# Mutational analysis of a minibinder against UPF0234 protein CME27_09440

The target was the bacterial UPF0234 protein CME27_09440, and the binder was an 83-residue minibinder.

Target sequence: MAKKQSFDISTAVDFQEVDNAVNQAIKETQTRYDFKGTTCELDFDREAGSVKLEADDQFRLDQLVKVFREKLSRRQVPLKNIDESTVDIGSLGRARITMGFKSGIDQETAKKISKDIKANGFKKVQVQIQGDEVRVTSASRDELQSVINFLKPRDYGVELMFGNYR

Starting binder: SILTEEDKKLSREERLQKIKDHFFDDLYLNMAGLVEYHEKQLKLAGPKNPARIAEANRQFKMFAGQIIAGAPEMLKEDLEALN

The mostly helical site comprised two target stretches, Thr31 to Lys36 and Asp57 to Lys66. Each presented an aromatic ring, target Tyr33 or Phe59, among charged neighbours, and binder helices 2 and 3 lay across both. All structures and outcomes below are model predictions, untested by experiment. Residues belong to the binder unless marked as the target's.

## Variant 1

Following Leu34 to Phe, Tyr37 to Phe, Gln66 to Arg and Leu75 to Phe, the predicted complex was far less stable than the starting one. Leu34 and Tyr37 had packed against target Phe59, and Gln66 had hydrogen-bonded to target Arg60, which an arginine might repel. No reliable pose emerged, and the cause remained unresolved.

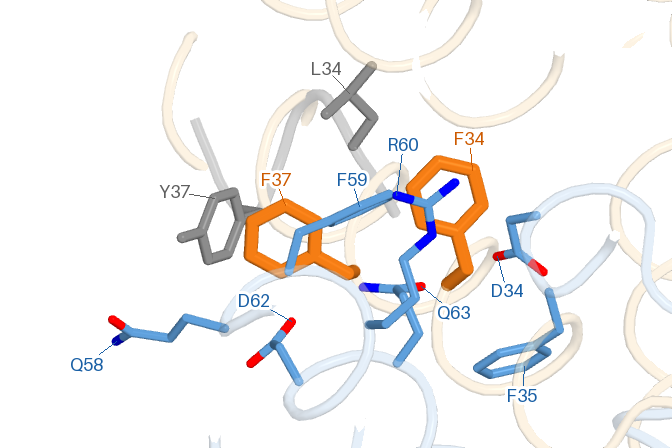
Tyr37 to Phe and Leu34 to Phe overlaid on the earlier pose, with old side chains gray, new ones orange and target residues, including Phe59 and Asp62, blue. Here and below, any dashes link polar atoms that lie close in one sampled model; the text goes by what most predictions agree on, which may be fewer bonds.

## Variant 2

With Met31 to Phe, the binder was predicted to bind more tightly. Neither residue at this helix 2 position touched the target steadily, but Leu27 gained packing against target Tyr33, suggesting an indirect effect through the binder's own packing. This variant became the current lead.

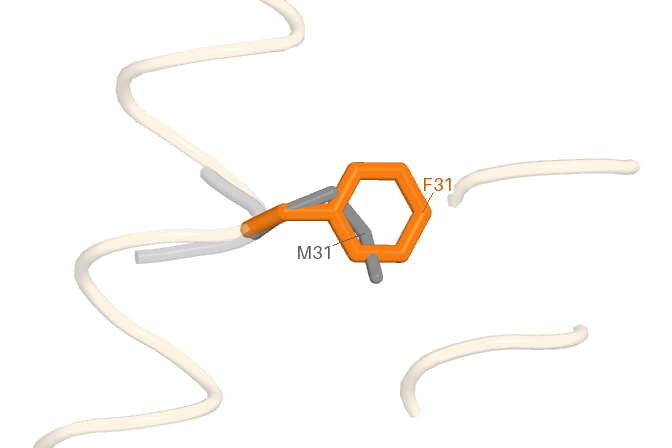
Met31 to Phe, with no target residue near enough to draw.

## Variant 3

Swapping Phe63 to Met and Ala71 to Leu gave a far weaker predicted binder. In helix 3, Phe63 had rested against target Asp57 and Phe59, and Ala71 against target Tyr33. The variant could not be placed confidently; losing the ring at 63 was one possible cause.

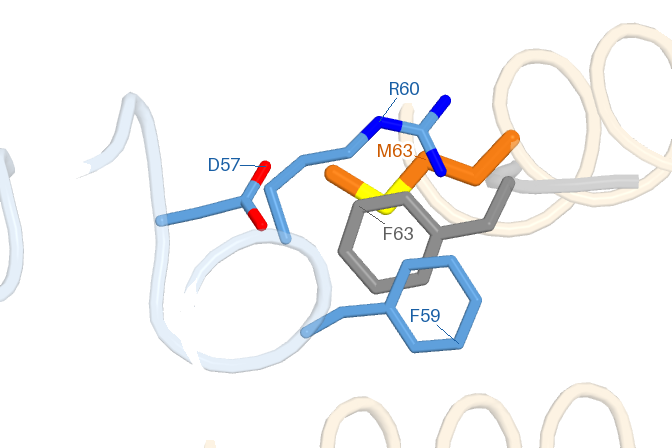
Phe63 to Met beside target Asp57, Phe59 and Arg60.

## Variant 4

The Glu36 to Asp and Phe63 to Tyr mutations severely compromised predicted affinity. Asp36 kept the salt bridge to target Lys66, while Tyr63 retained its packing and added a hydrogen bond to target Asp57. However, His22 lost target Thr31, and Phe23 lost target Tyr33. The shorter acid may have pulled helix 2 out of position, although neither mutation was tested alone.

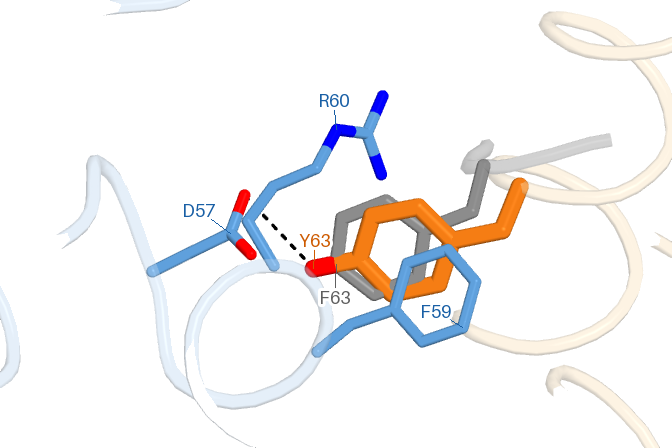
Phe63 to Tyr beside target Asp57, Phe59 and Arg60.

## Variant 5

His22 to Tyr with Gln66 to Glu appeared highly detrimental to modelled binding. His22 had hydrogen-bonded to the backbone of target Thr31, a geometry the longer tyrosine might not reproduce. Glutamate could in principle have paired with target Arg60, but no dependable pose was obtained.

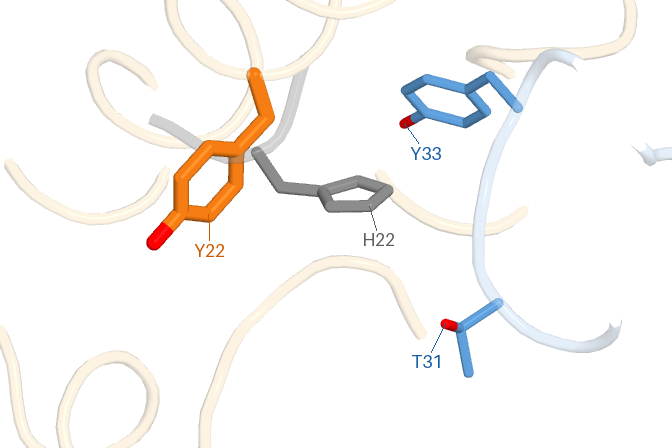
His22 to Tyr beside target Thr31 and Tyr33.

## Variant 6

Following His22 to Trp, Asp26 to Val, Gly33 to His and Phe63 to Leu, the computed complex was far less stable, and its geometry uncertain. Valine could supply neither Asp26's salt bridge to target Arg32 nor its hydrogen bond to the target Tyr33 backbone. Added bulk at 22 and 33, or the missing ring at 63, may also have contributed.

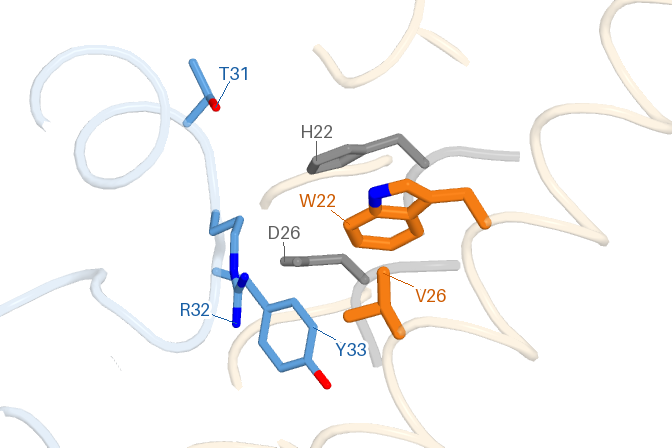
Asp26 to Val and His22 to Trp beside target Thr31, Arg32 and Tyr33.

## Variant 7

With Tyr37 to Phe alone, the binder was predicted to bind far more loosely. Tyr37, in helix 2, had lain against target Gln58, Phe59 and Asp62. Removing its hydroxyl left no trustworthy pose in this background, a result those packing contacts did not explain.

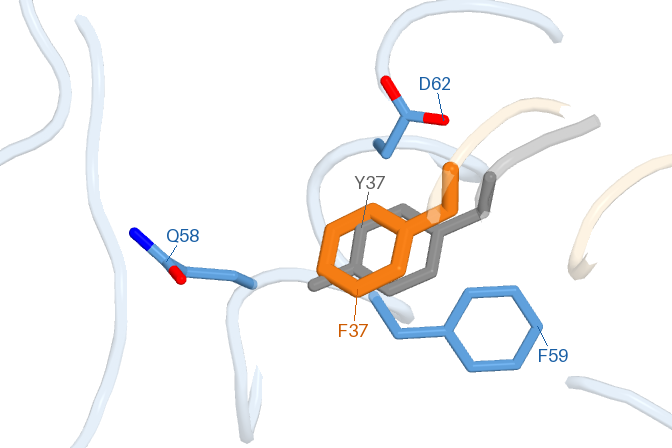
Tyr37 to Phe beside target Gln58, Phe59 and Asp62.

## Variant 8

Changing Asn30 to Met, Gly33 to Asp, Ala71 to Val and Met74 to Gln produced a much weaker predicted binder, with no reliable pose. Asn30 had hydrogen-bonded to both the backbone and side chain of target Asp34, a role methionine was unlikely to fill. Mutations at 71 and 74 might also have disturbed packing on target Tyr33.

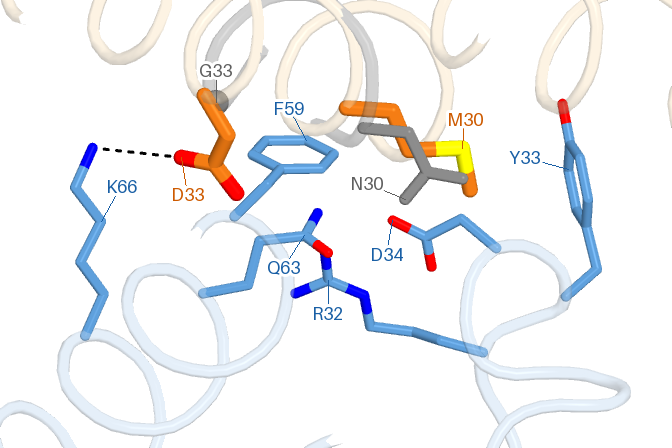
Gly33 to Asp and Asn30 to Met near target Asp34, Phe59, Gln63 and Lys66.

## Variant 9

The mutations Asp26 to Asn, Gly70 to Asn, Ala71 to Gly and Met74 to Thr boosted predicted affinity. Asn26 gave up the salt bridge to target Arg32 but hydrogen-bonded to the backbone of target Thr31 as well as Tyr33. Where Gly70 had made no steady contact, Asn70 bonded to the target Tyr33 backbone and packed against target Tyr33 and Lys36.

Gly71 only grazed target Tyr33, while Thr74 packed against it and hydrogen-bonded to target Lys36. The new hydrogen bonds plausibly outweighed the losses, and all four mutations entered the current lead.

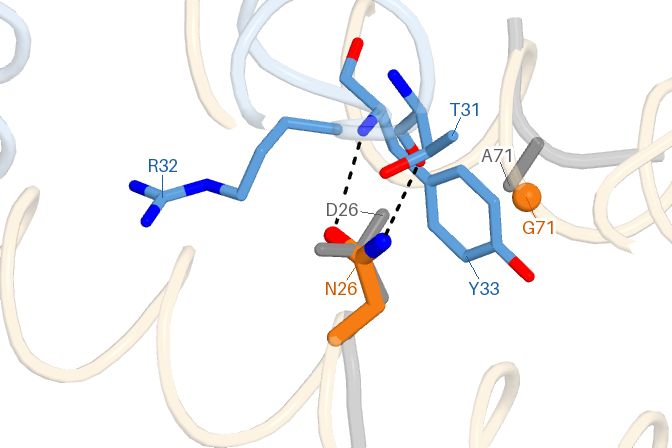
Asp26 to Asn and Ala71 to Gly beside target Thr31, Arg32 and Tyr33.

## Variant 10

Ala69 to Asp with Glu73 to Arg appeared inconsequential for predicted binding. Glu73 had merely brushed target Lys36, and neither new residue made steady contact. Losses elsewhere, including Thr74's hydrogen bond, seemed tolerable. The current lead was retained.

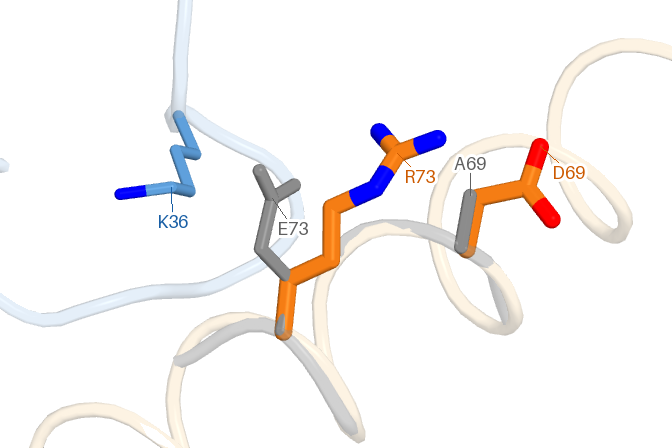
Glu73 to Arg and Ala69 to Asp, with target Lys36.

## Variant 11

Following Asn70 to Trp, the modelled complex was far less stable. The indole lay against target Lys36, Gly37 and Thr38, but the hydrogen bond to the target Tyr33 backbone disappeared, and His22 lost target Thr31. Bulk apparently could not replace a compact amide that engaged the backbone.

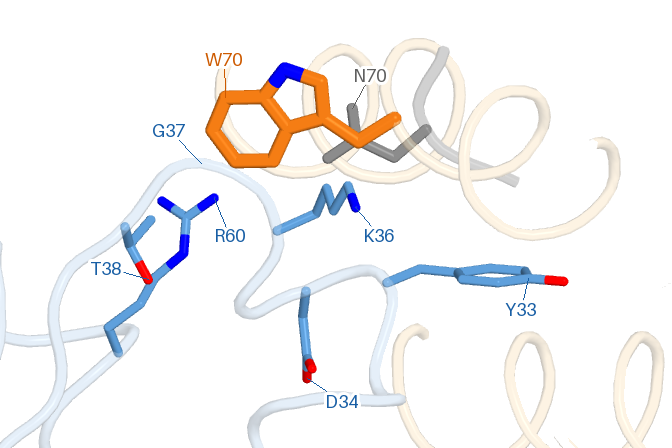
Asn70 to Trp near target Tyr33, Lys36, Gly37 and Thr38.

## Variant 12

With His22 to Asp, the binder was predicted to bind more loosely. Histidine had bonded to the target Thr31 backbone and packed against target Thr31 and Tyr33. Aspartate made no lasting contact, probably because it lacked both the ring and a hydrogen-bond donor.

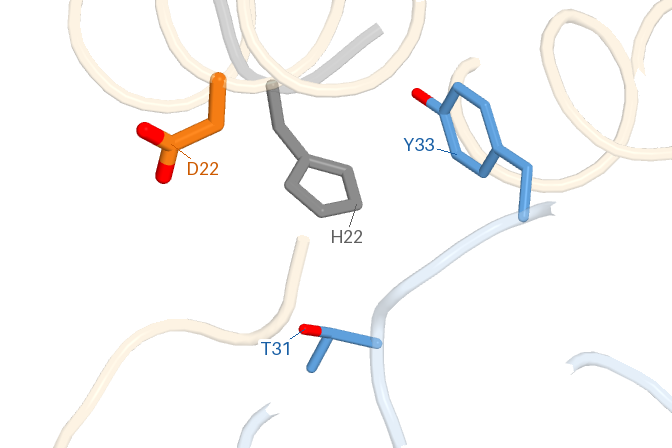
His22 to Asp beside target Thr31 and Tyr33.

## Variant 13

Swapping Asn26 to Tyr and Asn70 to Leu left a far weaker predicted binder. Both positions lost their hydrogen bonds to the target backbone: Tyr26 only packed against target Tyr33, and Leu70 scarcely reached target Gly37. The binder shifted, and new contacts from Ser1, Ile2 and His22 apparently did not compensate.

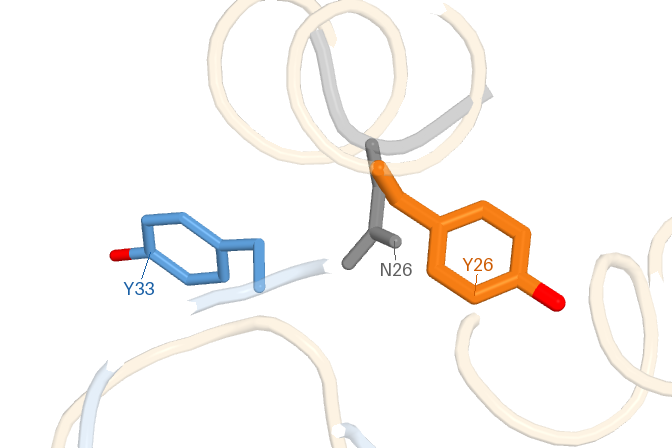
Asn26 to Tyr beside target Tyr33, with the old binder overlaid on the new pose.

## Variant 14

Phe63 to Tyr with Gly71 to Tyr appeared beneficial to predicted binding. Tyr71 packed against target Tyr33, which glycine had hardly reached, and Leu75 joined it. Tyr63 stayed against target Asp57 and Phe59, while Ile67 moved from target Asp34 to Phe59. Fuller burial of the target's rings may explain the gain, although neither mutation was isolated. Both entered the current lead.

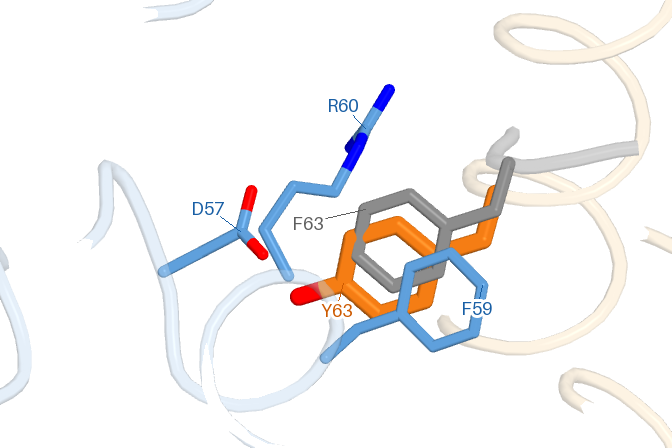
Phe63 to Tyr beside target Asp57, Phe59 and Arg60.

## Variant 15

The Tyr37 to Phe mutation left predicted affinity about the same, and the current lead stood. Phe37 preserved the packing against target Gln58, Phe59 and Asp62. The contrast with variant 7 suggested that contacts acquired since then had made the hydroxyl dispensable.

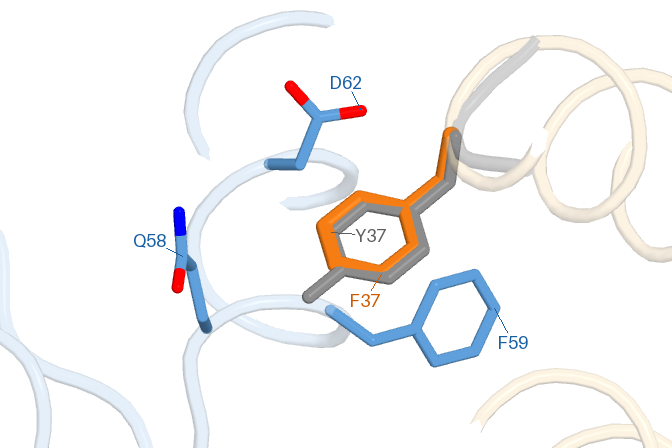
Tyr37 to Phe beside target Gln58, Phe59 and Asp62.

## Final design and target preferences

Variant 14 was best overall, with a confidently modelled interface and far better predicted binding than the start. It carried Met31 to Phe, Asp26 to Asn, Phe63 to Tyr, Gly70 to Asn, Ala71 to Tyr and Met74 to Thr.

Final binder: SILTEEDKKLSREERLQKIKDHFFDNLYLNFAGLVEYHEKQLKLAGPKNPARIAEANRQFKMYAGQIIANYPETLKEDLEALN

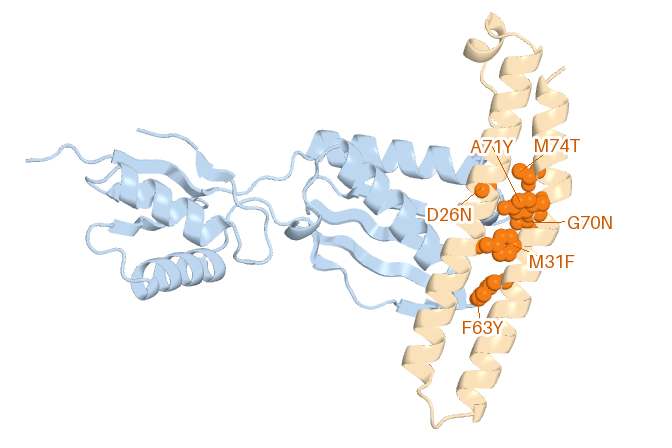
The final complex, with the target pale blue, the binder pale orange and mutated side chains as orange spheres.

The predictions favored compact hydrogen-bonding side chains, namely His22, Asn26, Asn30 and Asn70, along the target backbone from Thr31 to Lys36. The preferred design enclosed target Tyr33 with Phe23, Tyr71, Thr74 and Leu75, and target Phe59 with Leu34, Ile67 and aromatic rings at 37 and 63; Phe31 seemed to help indirectly. Glu36, Lys40 and Glu77 complemented target Lys66, Asp62 and Lys36, respectively, although none was tested alone.

The predictions disfavored tryptophan at 70 and aspartate at 22. Less certain evidence, from combined mutations, argued against hydrophobic replacements at 26 and 30, larger rings at 22 and non-aromatic residues at 63.